# Fitting a nanobody to a charged helical site on a transposase

A surface that mixes acids, bases and exposed hydrophobic groups poses a double problem: a binder must cover the nonpolar patches while leaving nearby charges either paired or in water. The target here, a PD-(D/E)XK nuclease family transposase, presented such a site on its helices, and the binder was a nanobody. All structures and outcomes were computed predictions, untested by experiment.

Target sequence: MTTAELFVEATKKNYQFPFRGMINIIDLWELSVQNLDLVFKSLNADYKKSEEESLLSAQTKESEELSEKIEIVKYIVNEKLAEKKAKEDAKKNREMKQRLLEIKAKRQDAALEGLSDAELDKMIQAME

Starting nanobody: QVQLQESGGGLVQPGGSLRLSCAASGFTFRHHDMNWVRQAPGEGREWVSSISGTIAIPYYADSVKGRFTIARDNVKNTLYLLMDSLKSDDTAVYYCARSDSVILYTIDSIDSWGQGTQVTVSS

Here is the predicted structure of the unmutated complex.
Amino acid sequence: MTTAELFVEATKKNYQFPFRGMINIIDLWELSVQNLDLVFKSLNADYKKSEEESLLSAQTKESEELSEKIEIVKYIVNEKLAEKKAKEDAKKNREMKQRLLEIKAKRQDAALEGLSDAELDKMIQAME
Amino acid sequence: QVQLQESGGGLVQPGGSLRLSCAASGFTFRHHDMNWVRQAPGEGREWVSSISGTIAIPYYADSVKGRFTIARDNVKNTLYLLMDSLKSDDTAVYYCARSDSVILYTIDSIDSWGQGTQVTVSS
């Protein structure tokens, strides 16, 4: 089962998740990673109980649904963490770019300061 | 007692393929998320891939997406990593690892490690 198939099924079946009552998949995306971990712990406790109570080797319909809900929560956690890291990396890149541009500007000024008055006058006159 | 035993490493040319295996014992394999983590010489450990224990959904670091495939066999209690299109940057010791939390994409969640298997990609 792919991630896409999982979310399609969960949407069609209107999966509900325990968080101060019952919430849907859309609401999960609004939760913090900390709160998503609480949802996971609740689902995981129920999942382990459902597996321990079975005398059969195959998953029950209940334990299968719980495992799918757990995977949805894990996926959303991973996406939120990846998004946070991407934002942090982008910030670092912008700061480095600014620093490099400052260094280039200083070198450009130093090169201009090395020109003779005649060379500067020629450049000024060309800008009319 | 948790035991994780990797195999399948070796020397391969750039563009080549390898299949790593990890035999797991001493715990209920299907209840745990499993991971591959690698460590290049002189560097820290880098998370590579994870696979969930319940419905086997795979997750990959950006550096290996599209080239590596993680899989598990919950009947044989075995974790796999199929590595295609190998690059010199992939040279590392590869560790099989078990997670102790919901967060899969960090080495901080790992509670058990294998001994590692060497993968060397050289021209």

Numbering is sequential along each chain and follows no antibody scheme. At the start, the binder's CDR1 loop faced target E51 and K74, CDR2 gathered around target E71, and CDR3 lay against target F40, K74, N78 and L81. Each design was compared with the current lead, initially the starting nanobody, and only improvements were carried forward.

## 1. Y105→L

The CDR3 edit Y105→L left the modelled interface about the same. Leucine rested against target N78 as tyrosine had, suggesting that this contact needed neither an aromatic ring nor a hydroxyl.

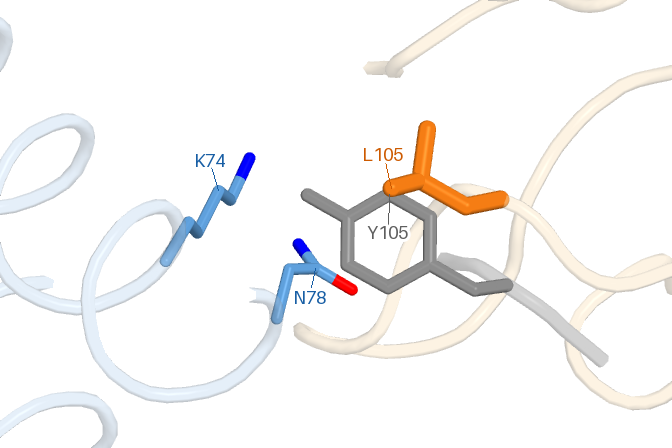
Binder edit Y105→L, with the old side chain in gray, the new one in orange, and target K74 and N78 in blue. Each close-up shows one of several predicted models, with close polar atoms joined by dashes; the text counts only contacts that most of the models share.

## 2. I55→N

With I55→N in CDR2, the modelled interface held steady. Isoleucine had lain against target S67, E68 and E71. Asparagine kept the E71 contact and hydrogen-bonded to the S67 backbone, so a polar interaction may have compensated for the lost packing.

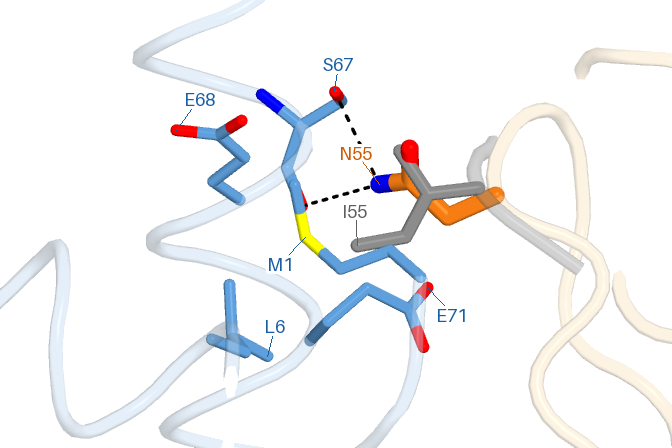
Binder edit I55→N with target M1, L6, S67, E68 and E71.

## 3. V102→W

V102→W in CDR3 made little difference to the modelled interface. Tryptophan retained valine's contacts with target F40 and K74, reached V77, and both touched and hydrogen-bonded to D37. There was evidently room for a large ring, but the added contacts brought no clear benefit.

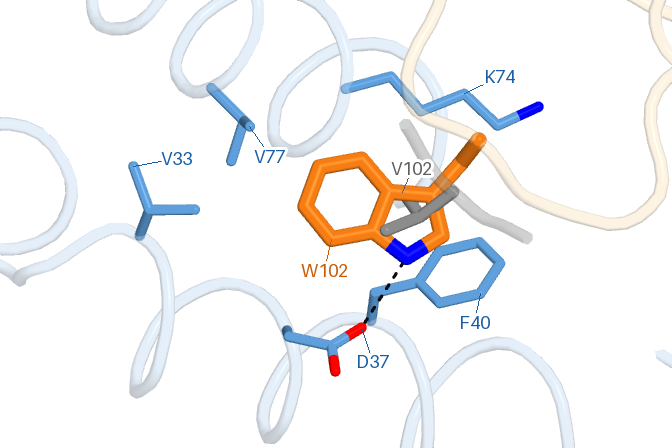
Binder edit V102→W among target V33, D37, F40, K74 and V77.

## 4. D33→Y

After D33→Y in CDR1, the modelled interface deteriorated. Aspartate had formed a salt bridge with target K74, although it also sat near the like charge of E71. Tyrosine could not be placed reliably. Losing the bridge probably cost more than relieving the repulsion gained.

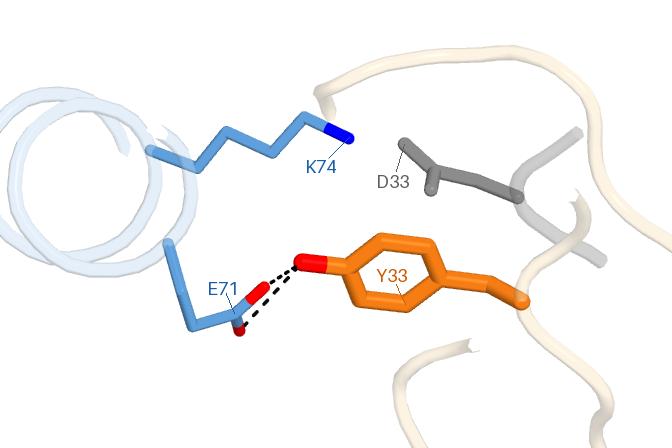
Binder edit D33→Y with target E71 and K74.

## 5. V102→T

The edit V102→T left the modelled interface essentially unchanged. Threonine, similar to valine in shape but more polar, only grazed target F40 and K74. Binder I103 picked up contacts with both, and binder I57 reached target L6, which may have offset the looser fit.

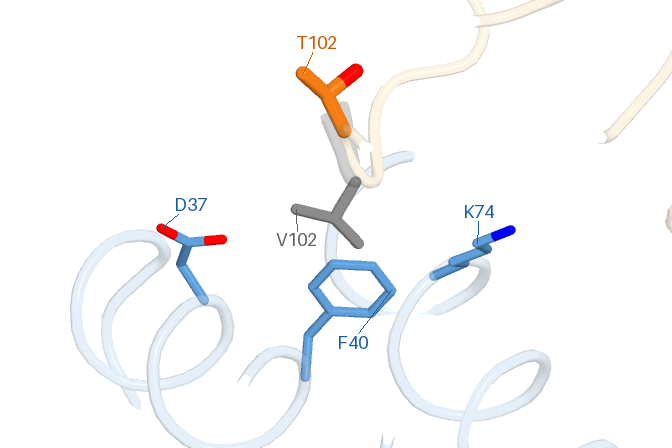
Binder edit V102→T near target D37, F40 and K74.

## 6. D33→W

D33→W made the modelled interface deteriorate sharply. The carboxylate that had paired with target K74 was gone, and the placement of tryptophan was uncertain. Both aromatic replacements thus pointed to a preference for aspartate, though neither separated the loss of charge from the gain in bulk.

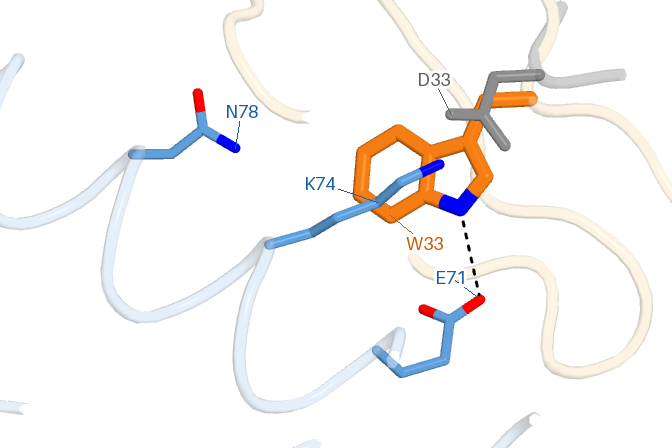
Binder edit D33→W with target E71, K74 and N78.

## 7. S52→T

With S52→T in CDR2, the modelled interface improved, and this design became the current lead. Threonine preserved serine's hydrogen bond to target E71 and also packed against that residue. Its extra methyl group plausibly tightened the fit while leaving the hydroxyl available to its partner.

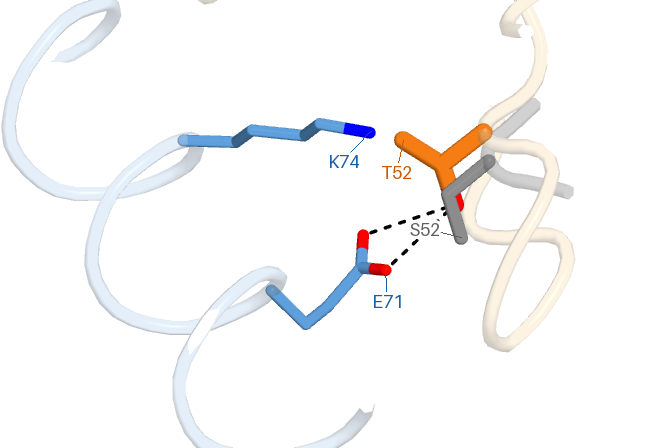
Binder edit S52→T beside target E71 and K74.

## 8. Y105→H

Y105→H had no appreciable effect on the modelled interface. In the current lead, tyrosine lay against target L81. Histidine kept that contact and added a hydrogen bond to target N78. Such a bond can yield little net gain, because both partners must give up bonds to water.

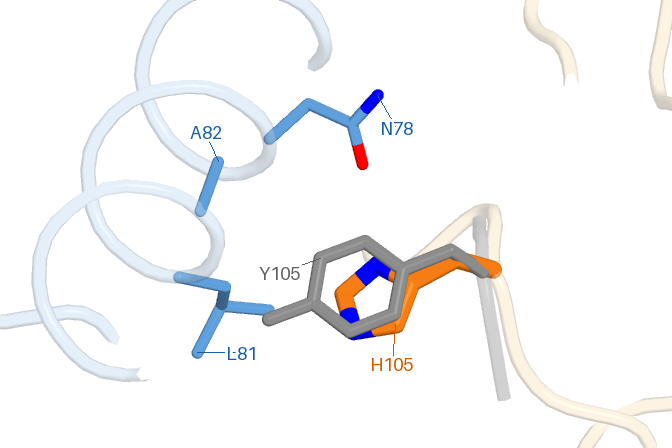
Binder edit Y105→H with target N78, L81 and A82.

## 9. S101→Y

The CDR3 edit S101→Y caused the modelled interface to deteriorate. Serine had only brushed target F40, whereas tyrosine pressed against F40 and K74. Binder Y105 also gained a contact with target A82, but binder V102 lost its hold on target D37 and F40. The new ring appeared to gain its place at its neighbour's expense.

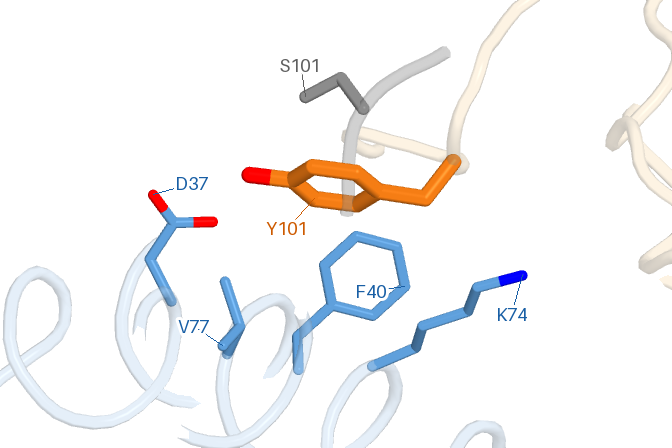
Binder edit S101→Y with target D37, F40, K74 and V77, the old binder overlaid on the new pose.

## 10. L104→D

When L104→D was made in CDR3, the modelled interface deteriorated. Leucine had rested on target K74 and N78, with its backbone hydrogen-bonded to N78. Aspartate merely skimmed target L81, and the binder shifted: its R30 exchanged target E51 for E64, while its I55 and I57 lost contacts with target E68 and E71, respectively. A short, charged side chain probably could not replace leucine's nonpolar surface.

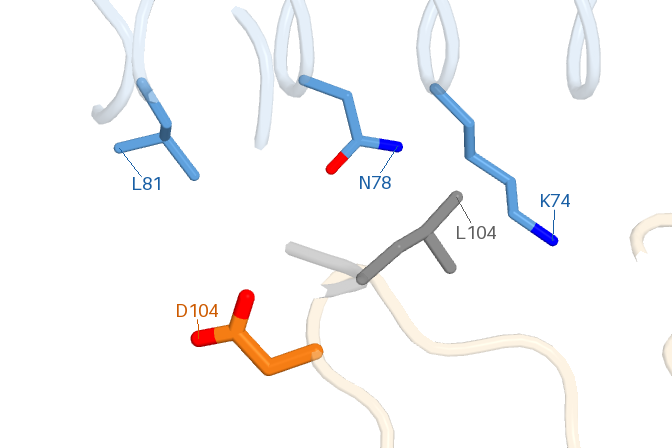
Binder edit L104→D with target K74, N78 and L81.

## 11. I55→P

I55→P led to a deterioration of the modelled interface. Proline kept isoleucine's contacts with target E68 and E71 and added M1 and S67. However, binder T52 lost its hydrogen bond to target E71, and binder V102 parted from target D37. Since asparagine had been tolerated here, proline's constraint on the backbone was a likelier cause than the removal of isoleucine.

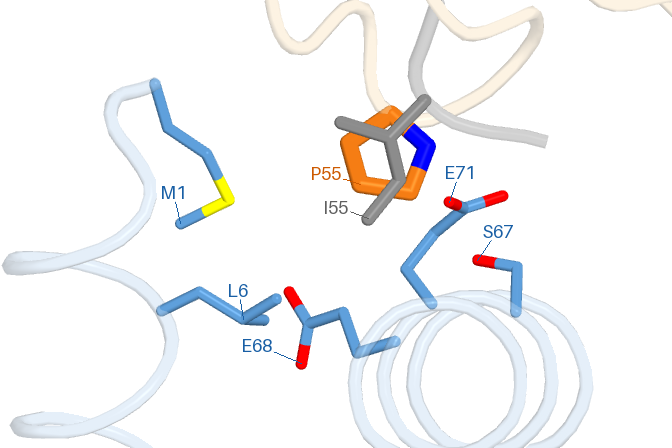
Binder edit I55→P among target M1, L6, S67, E68 and E71.

## 12. Y105→T

Y105→T improved the modelled interface and joined S52→T in the current lead. Tyrosine had touched target L81, but threonine found no consistent partner, and the binder repositioned. Its R30 moved from target E51 to E64, and its H31 gained a hydrogen bond to target Y47 and a contact with S63, while some CDR2 packing was lost. The benefit seemed indirect, and the contacts did not fully explain it, since similar CDR1 changes had accompanied L104→D.

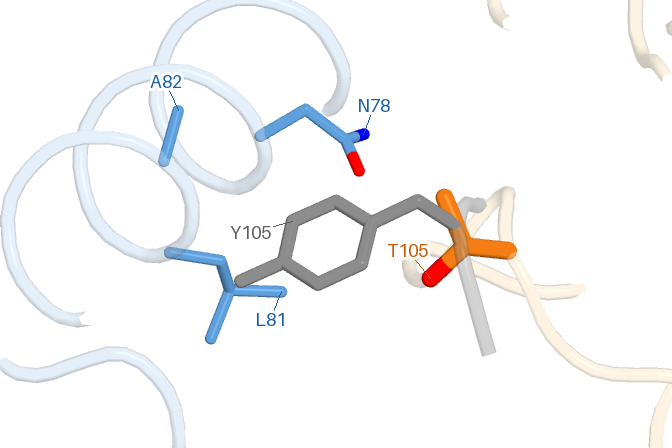
Binder edit Y105→T with target N78, L81 and A82.

## 13. L104→W

Following L104→W, the modelled interface deteriorated. Both side chains lay against target N78, so the contacts offered no explanation. Taken with the aspartate design, the result suggested that this position suited a medium-sized aliphatic group.

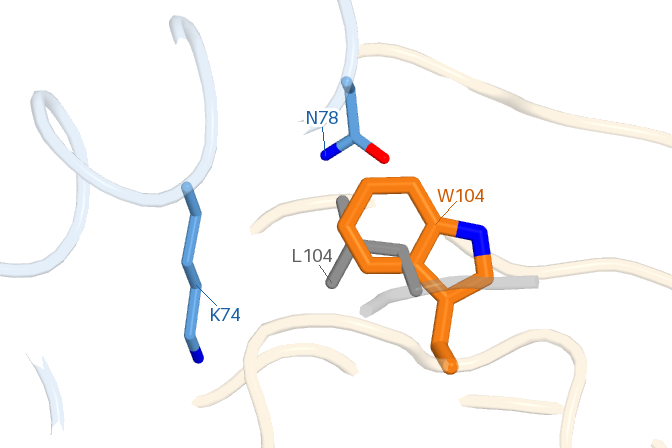
Binder edit L104→W beside target K74 and N78.

## 14. H31→L

The CDR1 edit H31→L left the modelled interface on a par with the current lead. Histidine had hydrogen-bonded to target Y47 and E64 and touched Y47, S63 and S67. Leucine, whose side chain cannot form such bonds, settled against Y47 and E51. Binder R30 switched its salt bridge from target E64 back to E51, suggesting that the loop had two comparable arrangements.

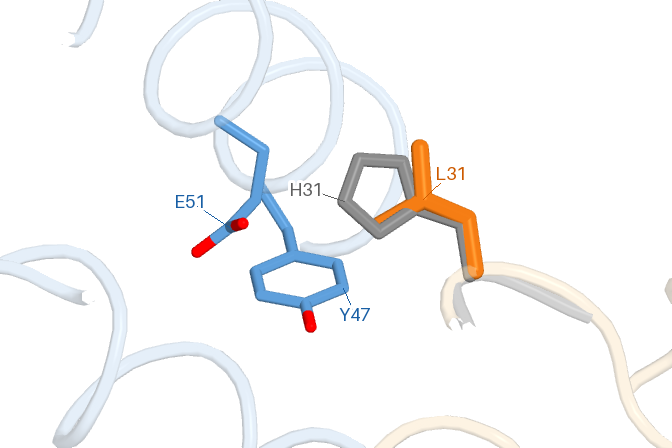
Binder edit H31→L with target Y47 and E51, the old binder overlaid on the new pose.

## 15. R30→S

With R30→S in CDR1, the modelled interface neither improved nor deteriorated appreciably. Arginine had made a salt bridge with target E64 and a hydrogen bond to Q59, whereas serine made no lasting contact. Binder H31 also let go of target Y47 and S63. New CDR2 packing against target E68 and E71 may have balanced these losses.

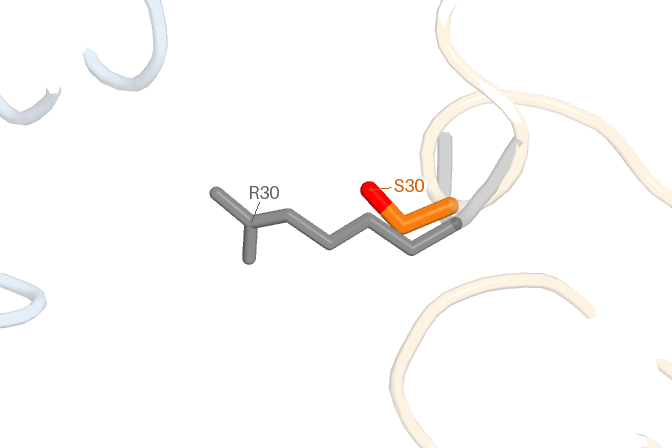
Binder edit R30→S, with the old binder overlaid on the new pose and no target residue near enough to draw.

## 16. H32→Y

After H32→Y in CDR1, the modelled interface improved, and the edit was carried into the current lead. Histidine had made only glancing contact with target Y47, and tyrosine did no more with K48. The binder shifted, however: its R30 returned from target E64 to E51, its H31 met target K48, and its T52 again packed against target E71. Tyrosine may therefore have acted through the positioning of other residues.

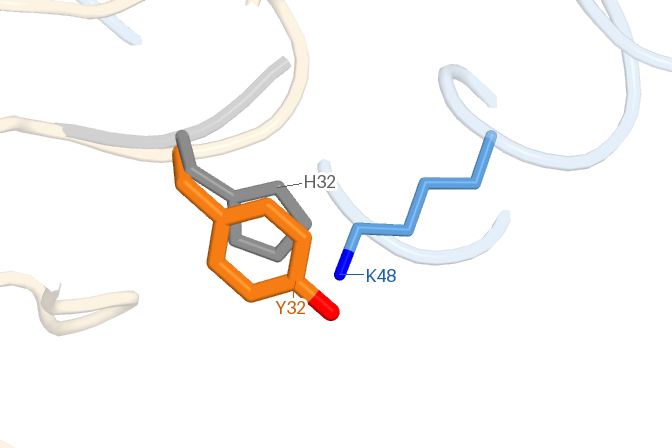
Binder edit H32→Y with target K48, the old binder overlaid on the new pose.

## 17. S101→I

S101→I brought a large deterioration in the modelled interface. Serine had lightly touched target F40 and K74, while isoleucine held no stable contact. Binder D100 lost its bonds to target N44 and K48, and binder V102 lost contact with target D37. As with tyrosine, a larger side chain seemed to disturb the surrounding loop.

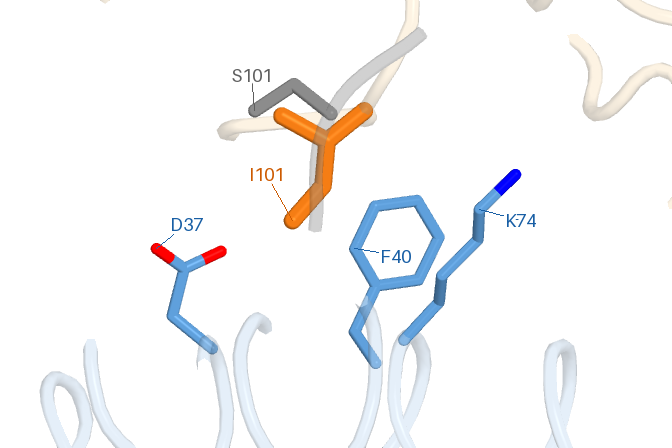
Binder edit S101→I with target D37, F40 and K74.

## 18. D100→W

With D100→W in CDR3, the modelled interface deteriorated. Aspartate had formed a hydrogen bond with target N44 and a salt bridge with K48, and tryptophan made no persistent contact in their place. Binder H31 and V102 also lost contacts with target K48 and V73, respectively. A compact carboxylate was apparently the better match for this pairing of amide and amine.

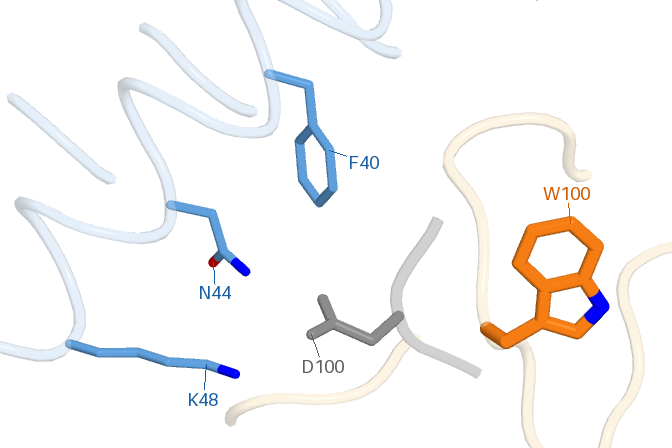
Binder edit D100→W with target F40, N44 and K48.

## What this target wants from a binder

The best design overall was design 16, which carried H32→Y + S52→T + Y105→T. Its modelled interface was greatly improved over the start and was predicted with confidence.

Its sequence: QVQLQESGGGLVQPGGSLRLSCAASGFTFRHYDMNWVRQAPGEGREWVSSITGTIAIPYYADSVKGRFTIARDNVKNTLYLLMDSLKSDDTAVYYCARSDSVILTTIDSIDSWGQGTQVTVSS

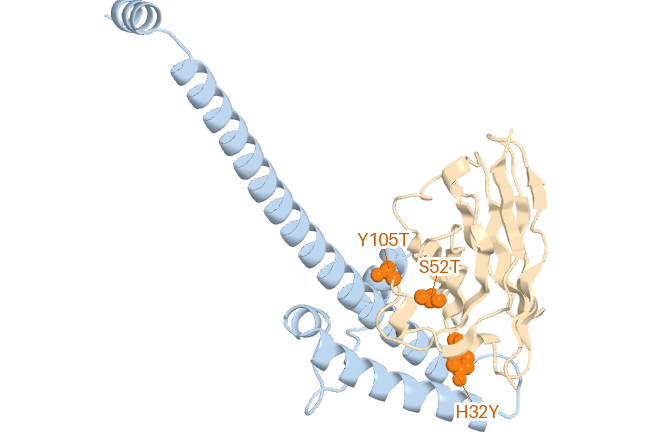
The whole final complex, with the target in pale blue, the binder in pale orange, and side chains that differ from the start as orange spheres.

The predictions favored small acidic side chains opposite the target's lysines, with binder D33 paired to target K74 and binder D100 to target K48 and N44. At binder position 52 they favored threonine, which offered target E71 both a hydroxyl and a packing surface, with binder I55 and I57 alongside.

CDR3 supplied much of the nonpolar contact. Binder V102 lay among target D37, F40, V73, K74 and V77, binder I103 met target L81, and binder L104 covered target K74 and N78. The backbones of V102 and L104 also hydrogen-bonded to target N78. Leucine was preferred at binder position 104, whereas positions 30, 31 and 102 tolerated the replacements tried.

Some binder positions mattered despite making little direct contact: the predictions favored tyrosine at 32, threonine at 105 and a small serine at 101. They disfavored aromatic rings in place of the aspartates at 33 and 100, bulk at 101, proline at 55, and either an acid or a large ring at 104.